Biochemist: The target is a rhodanese domain-containing protein from Acidobacteriota, possibly just one domain of it, and the binder is a nanobody.

Target: MSLIKSSTMCALLWITMVMTARSVLSQATSEAPKPPEFERITAEELKAKIARNEPVTILDVRSGDVYSRSDSKIRGAMFVRYRRLESRLAVPPLKDLPRSAEVVTYCSCPDEATSGRAAQVLLAAGFKRVRALKGGWLAWLDAGGQVEFKPRGQD

Starting nanobody: QVKLEESGGGLVQAGGSLRLSCAASGRTSSIILMGWFRQTPGKERELVAAINAGDDSTHYADSVKGRFTISRDNAKSTVYLQMNSLKPEDTAVYYCAAFTRYSSRAYWGPGTQVTVSS

Here is the predicted structure of the unmutated complex.
């Protein structure tokens, strides 16, 4: 076999290997990435942490409409709209929050949909200890958790 | 659902004391937070003091800490504001508020006038 025939055989094998690799990479890149898992905290556990004066940052991620219509929030909670959370992490006060801080997110949803998504944003931003409040705002009220006034128009 | 009525307001000299009362009626077992707000003409209502119904934990505005005390009588569904060392700047209409498990809005009383003269 001539050098030309050997070069042609190597080129065909190389093209086959390249096409196989492209197919595998295409298959791998076509799979949707799984969202990071998040943990939940019960209202009873959060109440106990607050009663012991354990440092915890509580983020109220109820929709702007729900938040403005409510006269109350979890005691000490900071309001952050979910859609603005990622940008709010780039400015004070959230920019300065240590990534080792314990953070709890809550919303009005009983299934933690919005607060779970907020927890995932925080985990992706490097926060180490993030949980969503199980059963949300209504579970907090049912557990008799501490609240504070948020008068109307004070947004 | 819940109705609030304040009492105990009036005219008092600077340095004096007043005790405000807020009687709650209706579905009072649903109350989880009660408090006192005050308002002067042309300004927004400001929180003065609040008490959580479950554990009686309290919060005060900085301007009243050490002078005012909020307390509660569970048997009477009544909240009190003891106001000591009153100053002319404490002059305002004082409102009682209650937050319940079943409403996103607080319930408000009609208010009681407190006037502190020099």
């Amino acid at each position: 076999m001539s050098l030309i025939k050997s070069s042609t055989m190597c080129a065909l094998l190389w093209i086959t290997m390249v096409m196989t690799a492209r197919s595998v990479l295409s298959q791998a890149t076509s799979e949707a990435p799984k969202p990071p898992e998040f943990e939940r905290i019960t209202a009873e556990e959060l109440k106990a942490k607050i009663a012991r004066n354990e440092p915890v940052t509580i983020l109220d991620v109820r929709s702007g409409d729900v938040y403005s219509r409510s006269d109350s929030k979890i005691r000490g909670a900071m309001f952050v709209r979910y859609r603005r959370l990622e940008s709010r992490l780039a400015v004070p006060p959230l920019k300065d929050l240590p990534r080792s801080a314990e953070v709890v997110t809550y919303c009005s949803c009983p299934d933690e949909a919005t607060s779970g998504r907020a927890a995932q944003v925080l985990l992706a931003a490097g926060f180490k200890r993030v949980r969503a409040l199980k059963g949300g705002w209504l579970a907090w009220l049912d557990a008799g958790g501490q609240v504070e006034f948020k008068p109307r128009g004070q947004d | 659902q819940v109705k609030l009525e304040e009492s105990g307001g009036g005219l008092v000299q600077a340095g004096g004391s007043l005790r405000l009362s807020c009687a709650a009626s209706g579905r009072t077992s649903s109350i989880i937070l009660m408090g006192w707000f005050r308002q002067t003409p042309g300004k927004e209502r400001e929180l003065v003091a609040a008490i959580n119904a479950g554990d009686d934990s309290t919060h005060y505005a900085d301007s009243v800490k050490g002078r005012f005390t909020i307390s509660r009588d569970n048997a009477k569904s009544t909240v009190y504001l003891q106001m000591n060392s009153l100053k002319p700047e404490d002059t305002a209409v004082y409102y009682c508020a209650a937050f319940t498990r079943y409403s996103s809005r607080a319930y408000w009383g009609p208010g009681t006038q407190v006037t502190v003269s020099s």

Where do they meet?

Structural biologist: The site includes the target's S68 to S72, R75, and a stretch running from the helix carrying L141 into the strand carrying V147, E148 and F149. All structures and outcomes here are computed, with no lab measurement.

Biochemist: The first candidate combines L33I and R105Y. In the binder's CDR1, L33 rests on target V147, E148 and F149. In CDR3, R105 forms a salt bridge with target D71 and hydrogen-bonds to the backbone of S68 and R69. Does this variant lose affinity?

Structural biologist: Yes, a large loss is predicted. I33 keeps leucine's partners, but Y105 only leans on target R69. Losing the salt bridge and hydrogen bonds is the likely cost.

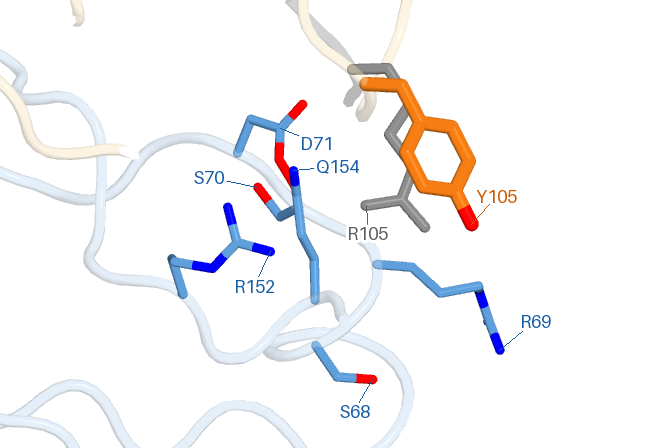
R105Y near target S68 to D71 and R152, with the old side chain gray, the new one orange and target residues blue. These views use one predicted model apiece and draw its polar contacts as dashes; only those that persist from model to model count as bonds in the text.

Biochemist: How would L33I alone, against that same strand, change the interaction?

Structural biologist: It is predicted to strengthen it, making this the current lead and implicating R105Y in the previous loss. I33 still touches target V147, E148 and F149, so the contacts don't explain the gain.

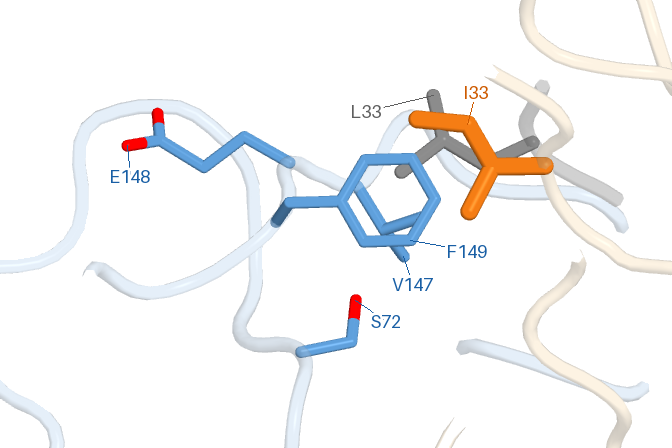
L33I beside target V147, E148 and F149.

Biochemist: Binder G54, in CDR2, has no stable contact with the target. What is the expected outcome of G54A?

Structural biologist: Binding is likely much impaired relative to the current lead, and no reliable complex emerges. Perhaps the loop needs a backbone shape that glycine adopts more easily.

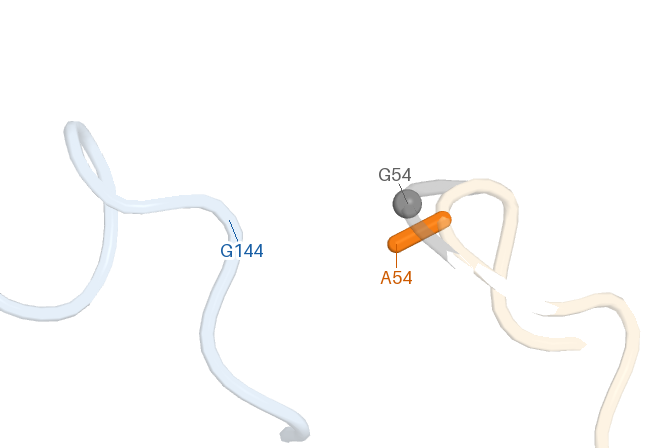
G54A near target G144.

Biochemist: Weaker or stronger: the binder with I33W, replacing the isoleucine on the target's V147 to F149 strand?

Structural biologist: Much weaker, by prediction, with no convincing placement on the target. The indole ring may be too bulky for this spot.

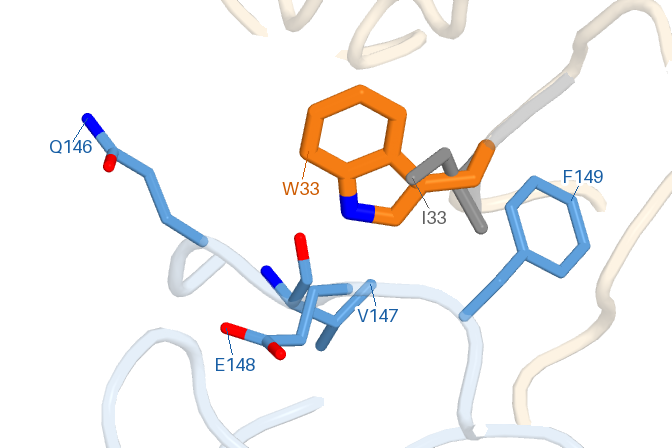
I33W overlaid on the earlier pose, beside target Q146 to F149.

Biochemist: I33G removes that same side chain, while S57L replaces a CDR2 serine that grazes target R75 and Q146. True or false: together they would boost affinity.

Structural biologist: False; predicted affinity falls sharply, and the binding geometry is uncertain. Glycine probably leaves a gap over the strand, though either mutation could be responsible.

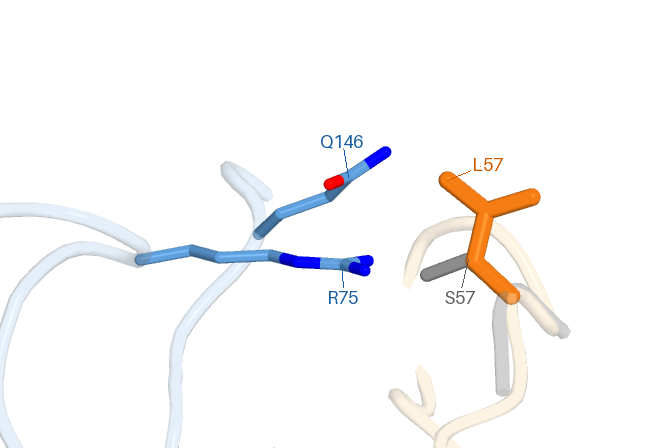
S57L overlaid on the earlier pose, near target R75 and Q146.

Biochemist: Binder D55 hydrogen-bonds to target Q146, which binder S57 brushes. Does a candidate with D55W and S57T lose affinity?

Structural biologist: Yes, computed affinity drops. W55 lies against target K47 and Q146, while T57 touches target R75 and hydrogen-bonds to Q146. These contacts may not make up for replacing a polar aspartate with a large aromatic ring.

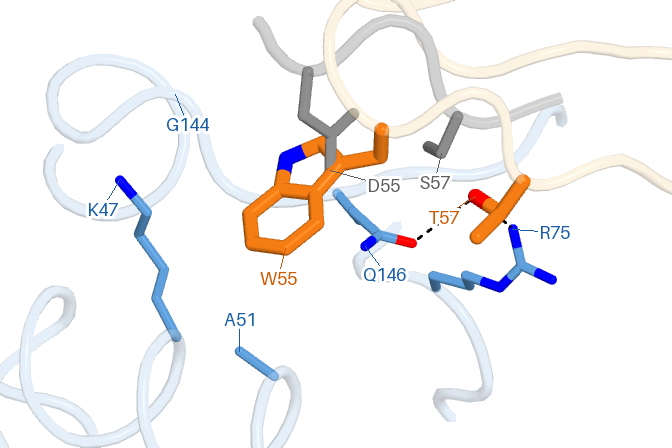
D55W and S57T with target K47, R75 and Q146.

Biochemist: In CDR3, F99 nestles against target D71, S72, W137 and L141. How would F99E, with I33L over the strand, change the interaction?

Structural biologist: The pair is expected to weaken it. E99 hydrogen-bonds to target S72, but loses W137 and L141 and sits near the negative D71. Repulsion is plausible, although the return to leucine, with unchanged partners, may also contribute.

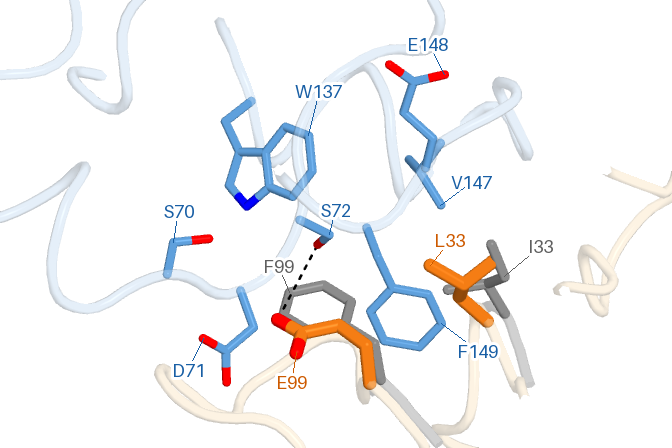
F99E and I33L with target D71, S72, W137 and V147 to F149.

Biochemist: What do you expect from F99R at that position, plus A106S? Binder A106 rests on target D71 and hydrogen-bonds to it through its own backbone.

Structural biologist: Binding is likely far poorer than the current lead's, with no trustworthy pose. Position 99 may dislike either charge, but neither charged residue appears on its own.

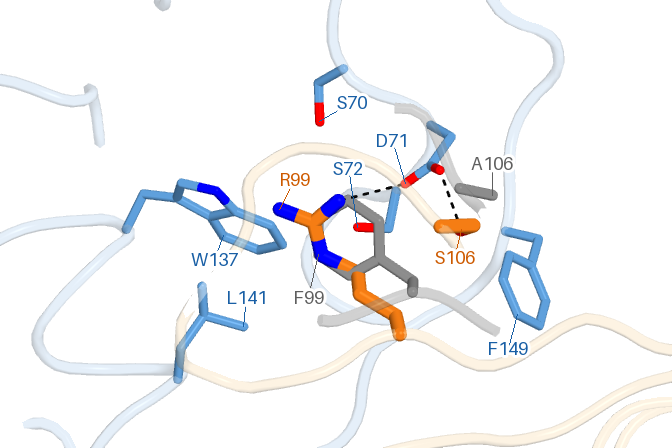
F99R and A106S near target D71, S72, W137 and L141.

Biochemist: Binder G35 just reaches target F149, and binder S104 hydrogen-bonds to the backbone of target R69 and D71. Weaker or stronger with G35S and S104R?

Structural biologist: Far weaker in the prediction, which doesn't settle on a complex. Both residues grow, so crowding at either is possible.

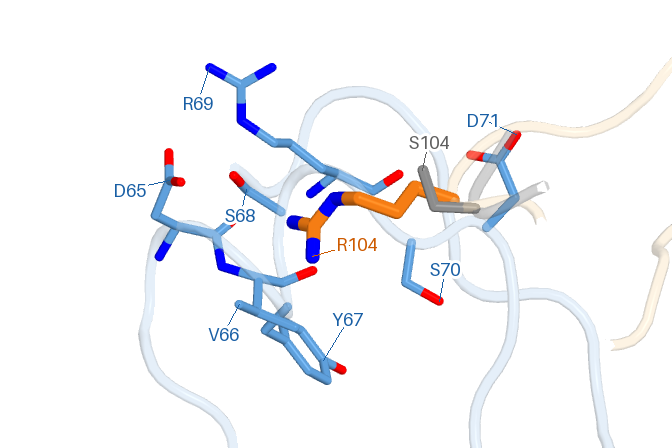
S104R overlaid on the earlier pose, beside target D65 to D71.

Biochemist: S104H and R105W replace that serine and the arginine paired with target D71. True or false: they would boost affinity.

Structural biologist: False; modelled affinity drops steeply, and the new contacts can't be assigned. Tryptophan cannot form the salt bridge, echoing R105Y, though histidine may share the blame.

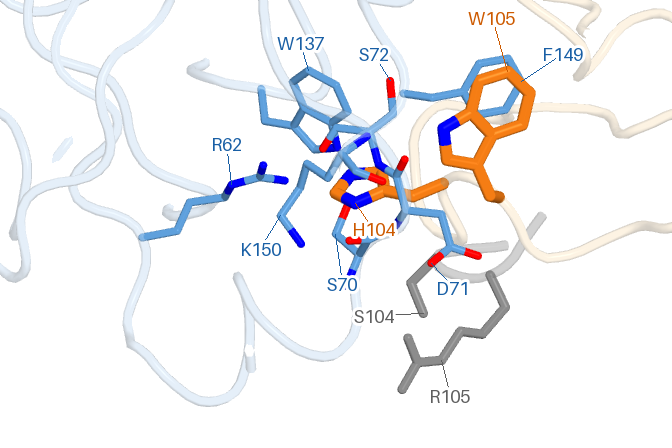
S104H and R105W overlaid on the earlier pose, near target S70, D71, S72 and F149.

Biochemist: In CDR2, N52 hydrogen-bonds to the backbone of target V147, while binder F99 fills the space by target W137. Does a candidate with N52S and F99W lose affinity?

Structural biologist: Yes, heavily, according to the prediction, and its placement is unreliable. Serine may fall short of the strand, or tryptophan may overfill its space.

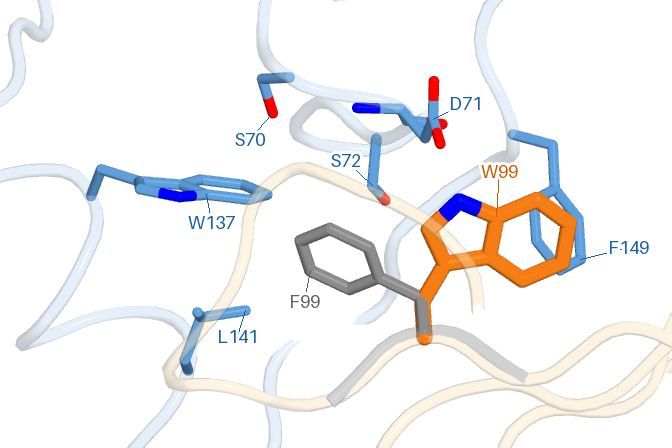
F99W overlaid on the earlier pose, among target D71, S72, W137 and L141.

Biochemist: How would G35L, at the edge of target F149, and S104I, beside target R69 and D71, change the interaction?

Structural biologist: They are predicted to weaken it greatly, leaving no clear binding mode. Leucine might take room that target F149 needs, but its effect can't be separated from isoleucine's.

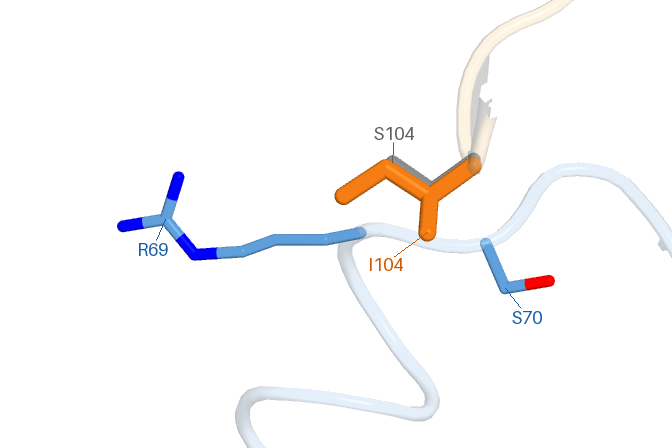
S104I overlaid on the earlier pose, beside target R69 and S70.

Biochemist: In CDR1, I32 touches target L141 and V147. What is the expected outcome of I32V with S104P, again replacing that hydrogen-bonding serine?

Structural biologist: Binding is likely improved, and both join I33 in the current lead. V32 keeps the same partners. P104 loses the bond to target R69 but retains the backbone bond with D71, and binder N52 settles against target Q146. Proline may steady CDR3, though neither mutation is isolated.

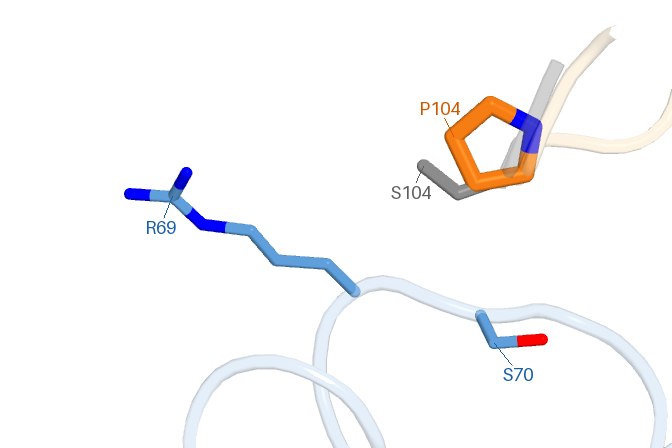
S104P beside target R69 and S70.

Biochemist: Binder M34 skims target F149, and binder A97 sits against that ring. Weaker or stronger with M34A and A97F?

Structural biologist: Much weaker, as computed, with no dependable pose. Phenylalanine could collide with target F149, and trimming methionine could loosen the nanobody's core.

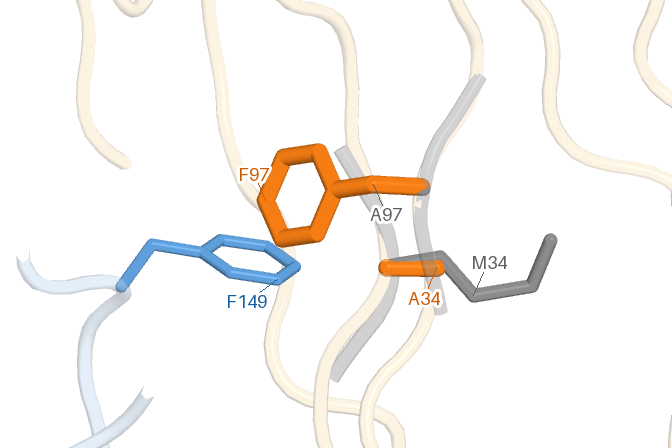
A97F and M34A overlaid on the earlier pose, around target F149.

Biochemist: Binder I33 still covers the strand, and F99 meets target D71, S72, W137 and L141. True or false: I33L with F99I would boost affinity.

Structural biologist: True, predicted affinity goes up, and both are kept. L33 holds the same strand residues, while I99 keeps target D71 and S72 and trades W137 and L141 for F149. Binder L47 also reaches target F149 and binder P104 meets target S70, though binder V32 loses its contacts. Closer enclosure of the ring may explain the pair's gain.

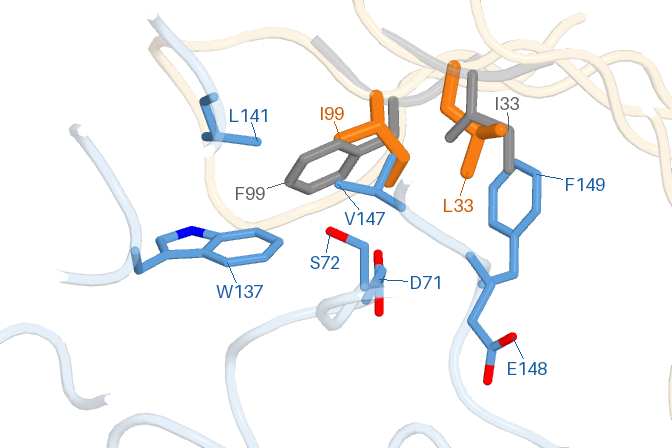
F99I and I33L with target D71, S72, W137, L141 and V147 to F149.

Biochemist: Which design is best overall?

Structural biologist: That one, which is predicted to bind far better than the start. It carries I32V, F99I and S104P, with position 33 back to leucine.

Final nanobody: QVKLEESGGGLVQAGGSLRLSCAASGRTSSIVLMGWFRQTPGKERELVAAINAGDDSTHYADSVKGRFTISRDNAKSTVYLQMNSLKPEDTAVYYCAAITRYSPRAYWGPGTQVTVSS

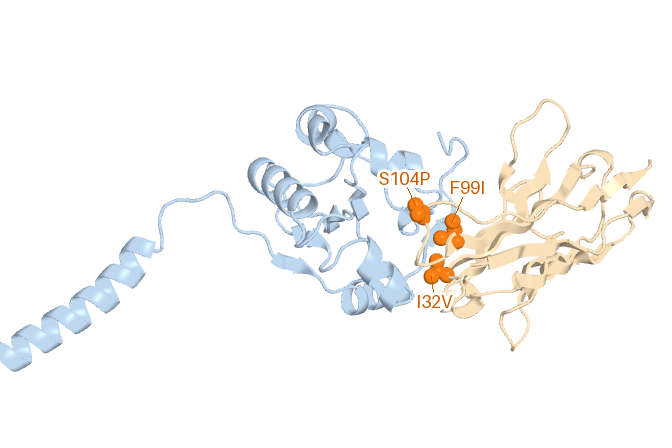
The final complex, with the target pale blue, the binder pale orange and side chains that differ from the start as orange spheres.

Biochemist: What does this target want from a binder?

Structural biologist: The predictions favor a hydrophobic cradle around target F149, built from binder L33, F37, L47, A50, A97 and I99. Leucine or isoleucine suits position 33, and isoleucine suits 99 alongside L33.

They also favor polar anchors. Binder R105 pairs with target D71, supported by backbone bonds from binder P104 and A106. In CDR2, N52, D55 and T58 hydrogen-bond to target V147, Q146 and R75, respectively.

The clearest predicted things to avoid are tryptophan at 33, alanine in place of G54 and tyrosine at 105. Charge or tryptophan at 99 and larger residues at 35 or 97 also look unfavorable, though that evidence comes only from paired mutations.